The starting design is an antibody Fv modelled against a largely helical patch of a bacterial RNase III domain-containing protein. Residues are numbered sequentially along each chain; the antibody's carry a VH or VL label, and the rest are the target's.

The target sequence: MTKIQTNELPIRSYAYIGDAVYEVFVREKTIFLVTKPDKLHNITSSVVKAEFHTELLEKIQDFLNEEEKEIVRRARNLSVTTARRTNQTLHRLSTAFEALIGYLYLNDKNRLKALFEFIEPLIDEKII

The starting design: VH: EVQLQQSGPVLVKPGASVKISCKASGYKFTLFHMHWVRQSNGKSLEWIGRIRPRSGGTSYKHNFKDKASLTVDKSSSTAYMELHSLTSEDSAVYYCARTARFYWGQGTTLTVSS VL: QAVVTQESALTTSPGETVTLTCRSSTGAISSLSFVNWVQEKPDHLFTGLIAGITSRKPGVPARFSGSLIGDKAALTITGAQTEDEAIYFCALSYGGSAVFGGGTKLTVL

A model of the two together, with the target as the first chain:
């Protein structure tokens, strides 16, 4: 098992784990807001969907440091398979947001905590 | 309905410490950040700091980092602010306010007098 | 550090439209900024009106609206009423912290 591998993973691997990490963060909040399964799904979906990832990424730009901006830049440069221009942009930006979270989860958990505390009010305004 | 009920007015001498409470009801206390703000006589509002009740994580305005200490008691849905080394310049009305729609407490008047 | 600037006082009449503004010393207020508007009435009664530049708190009358005007945040009262006489603060929030403006005293005569 080689050292330093967590800072040299492919961007898609960061996005893969980041998707799950973000989902857990959201679900820890939404499970206390509603009792009906349909409403729980709808509320959670409103803040885990690609459109909201894009909004968050836009709003956090000035919060990010150079290393984090590089992760975002690399993720935005990945090829996508969707045929629609709007869907391509959404997928790249959503992947970038997820990759940022995955990168920080693996390499700097204190920084991830700071990012989550920064975006939590944005999530709160959306689901309330 | 969301309500933030603060402790009553306090009169103390310079050098004292005080602890102000803010009891939350009408929502799950751990879901939202709690802010603390003060308004001095005839002046604008000053942000003091905020606390994330679930983790206890805090952030303070620079000039309050040695003046204020924020804590929570999750079991009673109560946020606390302790103010240290009080001077007459700390006389103000102190408020708790929740993020997401900014629900405010009724205020706690602190008077620091010799 | 950021300084948030508001008009110190404005006067309007019942039925008129009045706009209060909020400007930051550190740069333009944009769609990326969190601006909240809070109303203070007598006996230190604070009520949140607008969150996140445009989002009206439930129960706040529809005559209150938030917007961006150029590089400033704005609170517009369309058809002001005598009970709208109050002090209005804007708060610029970023990263879990906040800076308040000096407040605008609105008089409705």
């Amino acid at each position: 098992m080689t050292k330093i591998q967590t800072n040299e993973l492919p961007i898609r691997s960061y996005a893969y784990i980041g998707d799950a990490v973000y989902e857990v963060f959201v679900r820890e909040k939404t499970i206390f807001l509603v009792t009906k399964p349909d409403k729980l799904h709808n509320i959670t979906s409103s803040v885990v969907k690609a459109e909201f990832h894009t909004e968050l990424l836009e709003k956090i730009q000035d919060f990010l440091n150079e290393e984090e901006k590089e992760i975002v830049r690399r993720a935005r440069n990945l090829s996508v398979t969707t045929a629609r221009r709007t869907n391509q942009t959404l997928h790249r930006l959503s992947t970038a947001f997820e990759a940022l979270i995955g990168y920080l989860y693996l390499n700097d958990k204190n920084r991830l905590k700071a990012l989550f505390e920064f975006i939590e009010p944005l999530i709160d305004e959306k689901i309330i | 309905e969301v309500q933030l009920q603060q402790s009553g007015p306090v009169l103390v001498k310079p050098g004292a410490s005080v602890k102000i409470s803010c009891k939350a009801s009408g929502y799950k206390f751990t879901l939202f950040h709690m802010h603390w703000v003060r308004q001095s006589n005839g002046k604008s509002l000053e942000w003091i700091g905020r606390i994330r009740p679930r983790s206890g994580g805090t952030s303070y305005k620079h000039n309050f980092k040695d003046k204020a200490s924020l804590t929570v008691d999750k079991s009673s849905s109560t946020a606390y602010m302790e103010l240290h080394s009080l001077t007459s310049e700390d006389s103000a009305v102190y408020y708790c306010a929740r993020t997401a729609r900014f629900y405010w407490g009724q205020g706690t008047t602190l008077t620091v007098s010799s | 550090q950021a300084v948030v600037t508001q008009e110190s006082a404005l006067t309007t009449s019942p039925g008129e439209t009045v706009t209060l503004t909020c400007r930051s010393s550190t740069g333009a207020i944009s769609s990326l900024s969190f601006v909240n508007w809070v109303q203070e009435k007598p006996d230190h009664l604070f009520t949140g009106l607008i969150a996140g530049i445009t989002s009206r708190k439930p129960g706040v009358p529809a005559r209150f609206s938030g917007s961006l005007i150029g590089d400033k945040a704005a609170l517009t009262i369309t058809g002001a009423q005598t009970e709208d006489e109050a002090i209005y603060f804007c708060a610029l929030s970023y990263g879990g912290s906040a800076v308040f403006g000096g407040g605008t005293k609105l008089t409705v005569l």

From CDR-H1, VH Lys28 and VH Leu31 rest on the target's Phe32, while VH Phe32 joins VH Ala100 and VH Arg101 of CDR-H3 around Ile128, at the end of the target chain. VH His33, VH Arg50 and VH Arg52 meet the acidic Glu117 and Glu120. CDR-L1 covers Glu58, Lys59 and Leu122. Every structure here, and every gain, loss or tie, is a computed estimate rather than a measurement.

The first design swaps VH Lys28 to His and VL Ser33 to Asp. The lysine lies against the target's Phe32, and the serine has no stable contact. Predicted affinity rises, and this becomes the current lead. The histidine stays on Phe32, the aspartate just reaches Lys59, and VH His33 now packs against Glu120. Ring-on-ring packing and a negative charge near a lysine are both plausible gains, but they cannot be separated here.

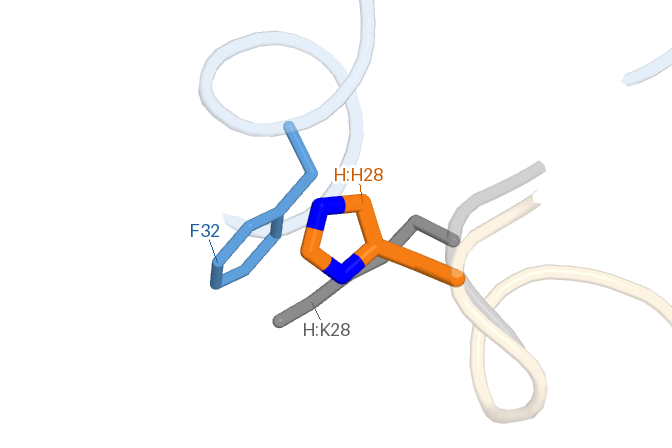
VH Lys28 to His beside the target's Phe32, with the old side chain in gray, the new in orange and the target in blue. Throughout, dashed lines are the polar contacts of just the one model drawn; a bond that most other predictions lack is treated as absent in the text.

Next comes VL Phe34 to Leu, in CDR-L1, where the ring now sits on Leu122 and Glu125. The swap raises predicted affinity and is carried forward. Leucine keeps those neighbours and adds Pro121, although VH Ala100 loses its backbone hydrogen bond to Glu125. A smaller, more flexible hydrophobic side chain probably fits this helix surface more closely.

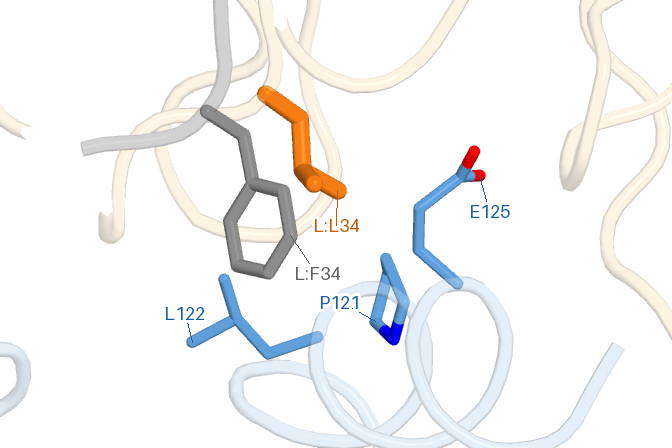
VL Phe34 to Leu, with the target's Pro121, Leu122 and Glu125.

The following design combines VH Leu31 to Phe, VH Arg98 to Lys and VL Leu34 to Ile. VH Leu31 packs against the target's Lys29, Phe32 and Leu33 and hydrogen-bonds to Lys29 through its backbone. VH Arg98 grazes Ile128, and VL Leu34 covers Pro121, Leu122 and Glu125. Predicted affinity falls sharply, and the complex cannot be modelled reliably. Reshaping either leucine could spoil the fit, though no swap can be singled out.

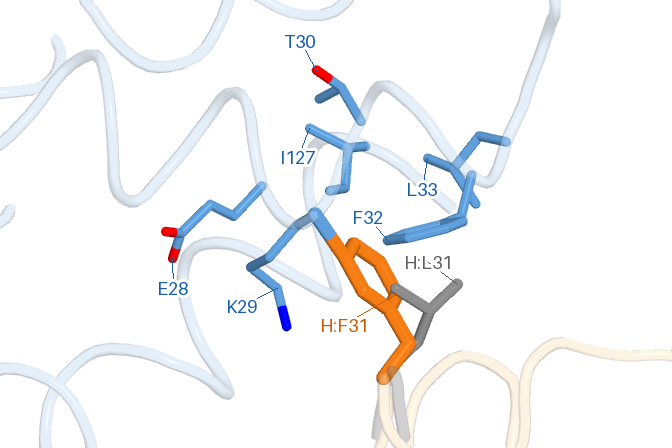
VH Leu31 to Phe, near the target's Lys29, Phe32 and Leu33.

VH Leu31 to Phe is then paired with VL Asp33 to Pro. The leucine has the same contacts, and in the current lead the aspartate forms a salt bridge with Lys59. There is a steep fall in predicted affinity, with no dependable pose. The phenylalanine common to both designs is a suspect, but proline also removes a charge and constrains the loop.

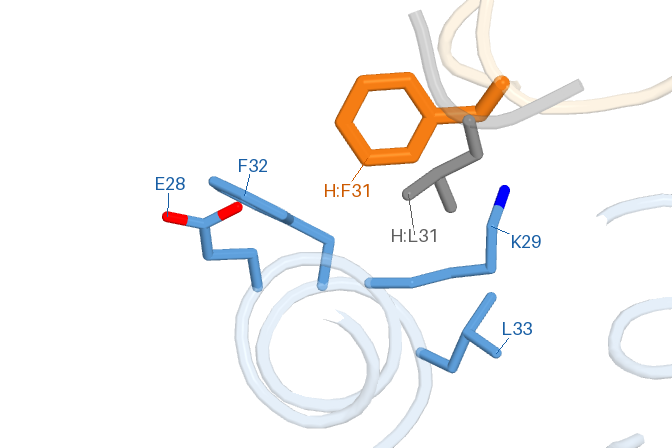
VH Leu31 to Phe, with the target's Glu28, Lys29, Phe32 and Leu33.

Another design takes VH Arg98 to Asn, VL Leu34 to Ala and VL Gly95 to Tyr. The arginine and glycine only brush Ile128 and Phe118, respectively, while the leucine lies on Pro121, Leu122 and Glu125. Predicted affinity falls a long way, and the placement is uncertain. Alanine may leave a gap, or tyrosine may crowd CDR-L3; the cause is unresolved.

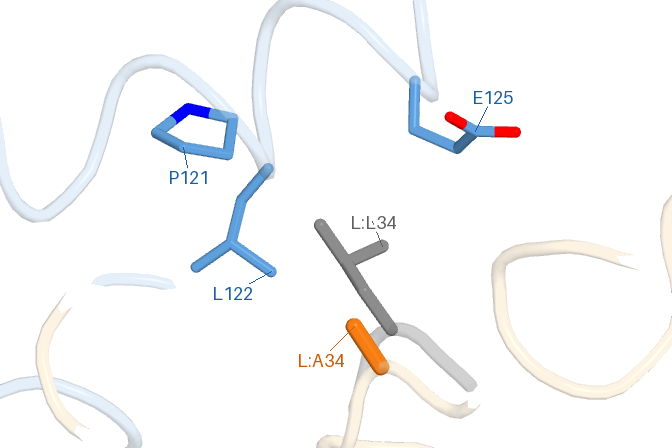
VL Leu34 to Ala, overlaid on the earlier pose, with the target's Pro121, Leu122 and Glu125.

VL Ser30 to Arg changes a CDR-L1 residue with no lasting target contact. Predicted affinity holds about level, so the current lead stays. The arginine does form a salt bridge with Glu58, and VL Leu32 gains contact with Leu122. An exposed ion pair may barely repay the cost of shedding water and ordering a long side chain.

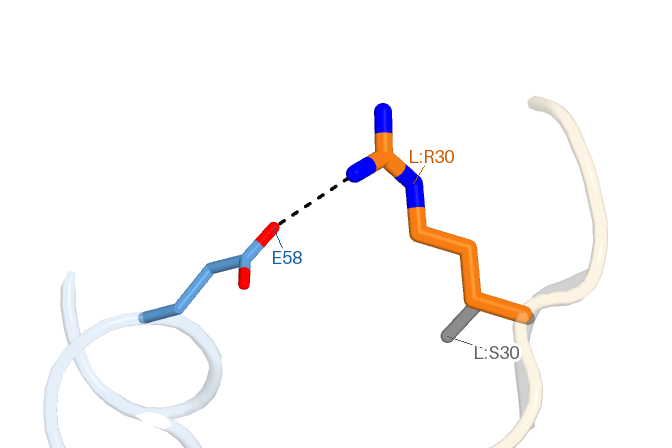
VL Ser30 to Arg, beside the target's Glu58.

VH Phe32 to Gly alters the CDR-H1 residue that rests on Asp124 and Ile128. This swap alone makes predicted affinity fall heavily and leaves no trustworthy pose. Glycine removes the whole ring and loosens the backbone, so the phenylalanine probably supplies important packing, loop shape or both.

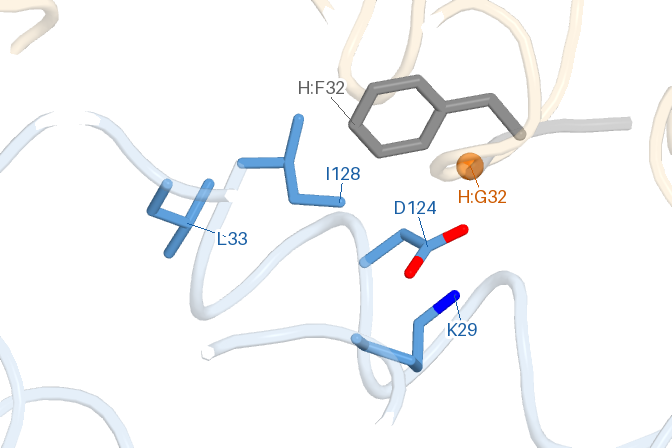
VH Phe32 to Gly, with the target's Lys29, Leu33, Asp124 and Ile128.

The next pair is VH Gly57 to Gln and VH Arg101 to Asn. The glycine skims Glu117, and the arginine lies along Ile128. The fall in predicted affinity is large, and the Fv has no settled position. Asparagine may be too short to cover Ile128, though the bulk added to CDR-H2 could also contribute.

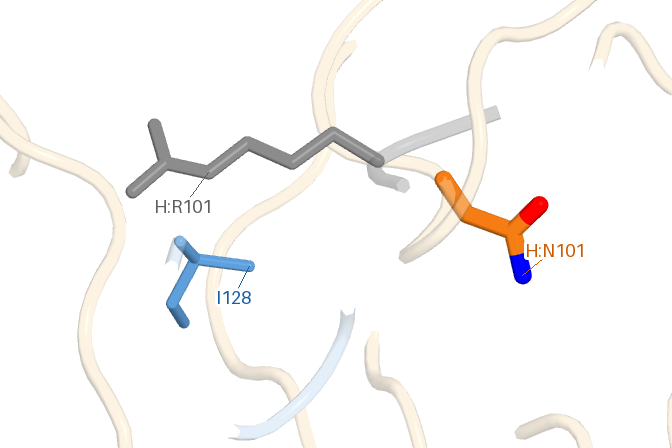
VH Arg101 to Asn, beside the target's Ile128.

VH Ala100 to Ile is tried alone, where the alanine sits against Asp124 and Ile128. Predicted affinity falls far below that of the current lead. With no reliable structure the reason is an inference, but a space that suits a methyl group may have no room for a branched side chain.

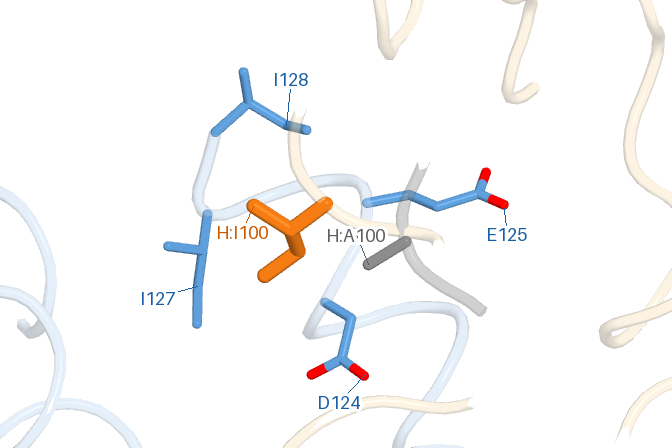
VH Ala100 to Ile, among the target's Asp124, Glu125, Ile127 and Ile128.

One position along, VH Arg101 to Ile replaces the side chain lying on Ile128. Again predicted affinity falls steeply, without a convincing pose. Hydrophobicity alone seems insufficient here. Arginine offers reach and a positive charge near the acidic end of the target, and both isoleucine and the earlier asparagine lack these.

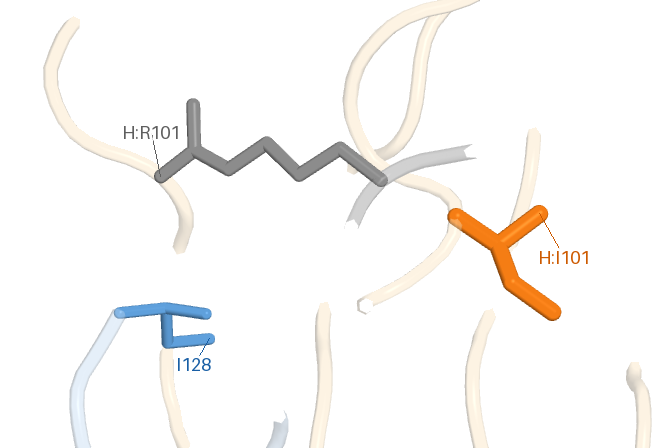
VH Arg101 to Ile, beside the target's Ile128.

In CDR-H2, VH Ser55 to Arg replaces a residue hydrogen-bonded to Glu117. Predicted affinity falls, though less severely. The arginine makes no stable target contact, despite the nearby acid. The short serine probably places its hydroxyl where a long side chain cannot easily put a donor.

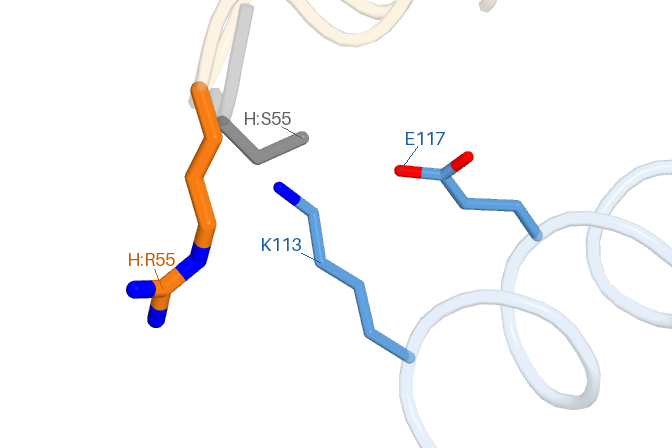
VH Ser55 to Arg, with the target's Lys113 and Glu117.

The next design makes VH Leu31 to Arg, VH Phe32 to Lys and VL Asp33 to Glu. The leucine covers the target's Lys29, Phe32 and Leu33, the phenylalanine covers Asp124 and Ile128, and the aspartate pairs with Lys59. A large fall in predicted affinity follows, with no credible pose. Putting charges in place of the hydrophobic CDR-H1 pair is the likeliest cause, although the longer acid is not tested separately.

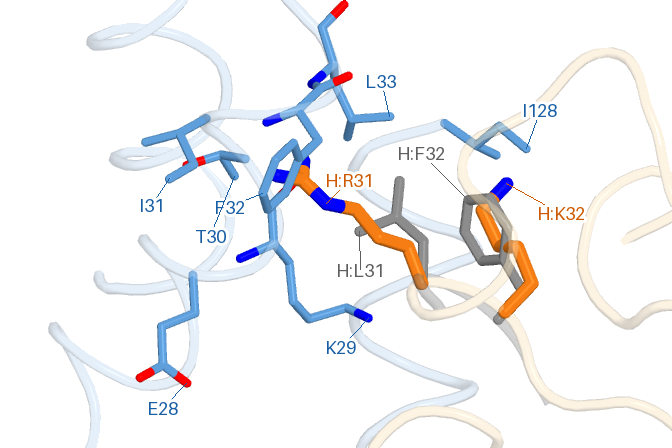
VH Leu31 to Arg and VH Phe32 to Lys, overlaid on the earlier pose, near the target's Lys29, Phe32, Leu33 and Ile128.

Then come VH Ser55 to Tyr, VH Thr99 to Trp and VL Gly52 to Gln. The serine bonds to Glu117, while the threonine and glycine lightly touch Asp124 and Glu125, respectively. Predicted affinity falls markedly, and the binding mode is undetermined. Every swap adds bulk close to the target, so crowding is plausible, as is loss of the serine's hydrogen bond.

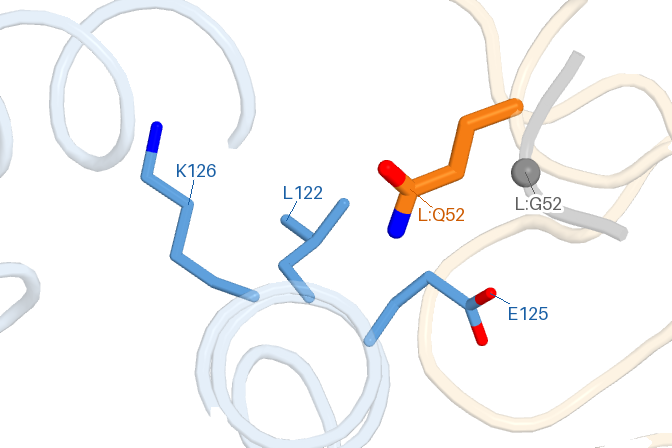
VL Gly52 to Gln, overlaid on the earlier pose, with the target's Leu122, Glu125 and Lys126.

VH Ser55 to Pro is combined with VL Gly95 to Lys, replacing the serine bonded to Glu117 and the glycine at the edge of Phe118. Predicted affinity falls a great deal. Neither new residue holds a target contact. The salt bridges from VH Arg50 to Glu117 and from VH Arg54 to Glu28 disappear, as does the packing of VH His33 on Glu120. Proline may distort CDR-H2, but the lysine could share the blame.

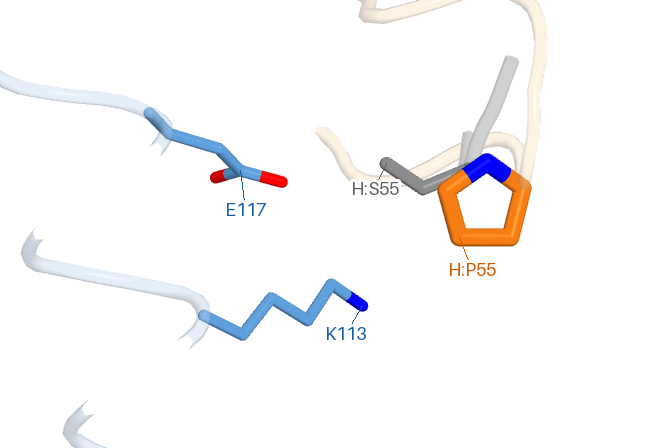
VH Ser55 to Pro, with the target's Lys113 and Glu117.

Another design brings together VH Arg54 to Lys, VH Gly57 to Ser and VL Ser55 to Lys. The arginine forms a salt bridge with Glu28, the glycine skims Glu117, and this CDR-L2 serine has no regular partner. Predicted affinity rises, making this the current lead. VH Lys54 keeps the salt bridge, VH Ser57 hydrogen-bonds to Glu117, and VL Lys55 hydrogen-bonds to the backbone of Glu125, while VL Leu32 loses contact with Lys59. The added polar contacts probably help, though no single swap can take the credit.

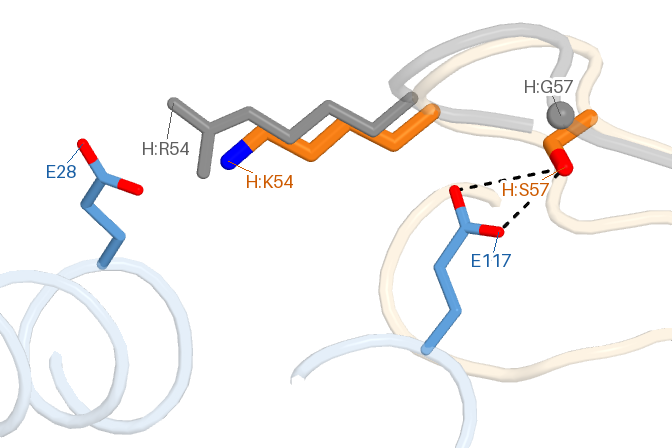
VH Arg54 to Lys and VH Gly57 to Ser, with the target's Glu28 and Glu117.

VH Leu31 to Val shortens the side chain lying on the target's Lys29, Phe32 and Leu33. Predicted affinity is essentially unchanged, and the leucine is retained. Valine keeps the backbone bond to Lys29 and the packing on the target's Phe32, while VH Phe32 picks up Leu33. That compensation may explain why a smaller aliphatic residue is tolerated.

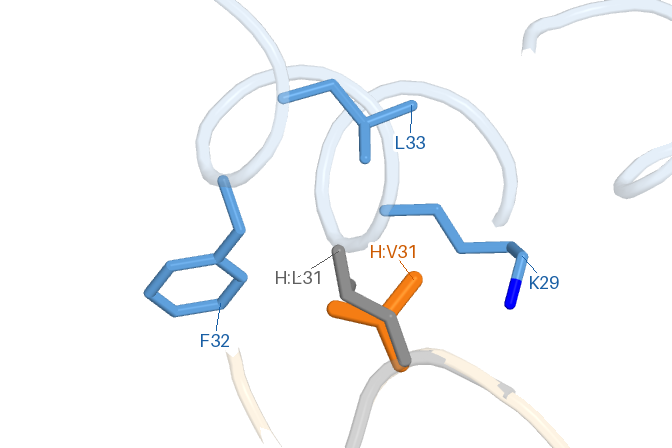
VH Leu31 to Val, with the target's Lys29, Phe32 and Leu33.

VH Ala100 to Leu is tried with VL Ser30 to Arg. The alanine packs against Asp124 and Ile128, and the serine remains without a steady partner. Predicted affinity falls sharply. The leucine finds no lasting contact, while the arginine again pairs with Glu58. VH Lys54 loses Glu28, VL Leu34 loses Pro121, and Leu33 passes from VH Leu31 to VH Phe32, while VH Arg101 gains a bond to the Glu125 backbone. Since the arginine swap was neutral earlier and isoleucine alone was damaging at VH position 100, extra bulk there probably displaces the Fv.

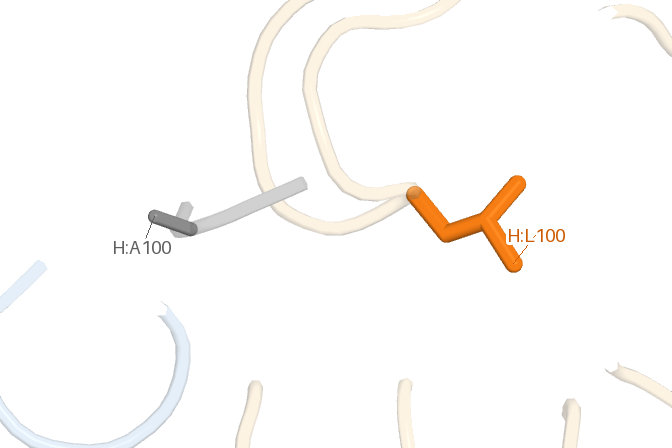
VH Ala100 to Leu, with the old binder laid onto the new pose and no target residue near enough to draw.

The best design overall therefore carries VH Lys28 to His, VH Arg54 to Lys, VH Gly57 to Ser, VL Ser33 to Asp, VL Phe34 to Leu and VL Ser55 to Lys. Its predicted affinity is far above the starting design's, and its interface is modelled with confidence.

Its sequence: VH: EVQLQQSGPVLVKPGASVKISCKASGYHFTLFHMHWVRQSNGKSLEWIGRIRPKSGSTSYKHNFKDKASLTVDKSSSTAYMELHSLTSEDSAVYYCARTARFYWGQGTTLTVSS VL: QAVVTQESALTTSPGETVTLTCRSSTGAISSLDLVNWVQEKPDHLFTGLIAGITKRKPGVPARFSGSLIGDKAALTITGAQTEDEAIYFCALSYGGSAVFGGGTKLTVL

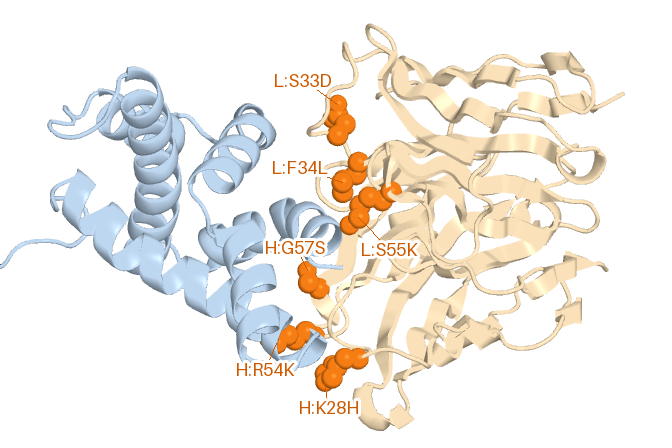
The whole final complex, with the target in pale blue, the Fv in pale orange and the side chains that differ from the start as orange spheres.

The predictions favor a binder that fits closely around the end of this target's chain. Asp124 and Ile128 are best met by an aromatic ring at VH position 32 and a small alanine at VH position 100, with the long arginine at VH position 101 along Ile128. A modest aliphatic residue at VH position 31, leucine or valine, suits the patch around the target's Phe32, and leucine at VL position 34 suits Pro121 and Leu122.

Around that packing, the favored design gives Glu120 the polar side chains of VH His33 and VH Arg52, and gives Glu117 short hydroxyl donors in CDR-H2. It also pairs VH Lys54 with Glu28, VL Asp33 with Lys59 and VL Lys55 with the Glu125 backbone, though the new residues among these arrive only in combination. The predictions argue against enlarging VH Ala100, stripping VH Phe32, shortening VH Arg101 or replacing VH Ser55, and they give no reward for an extra salt bridge to Glu58.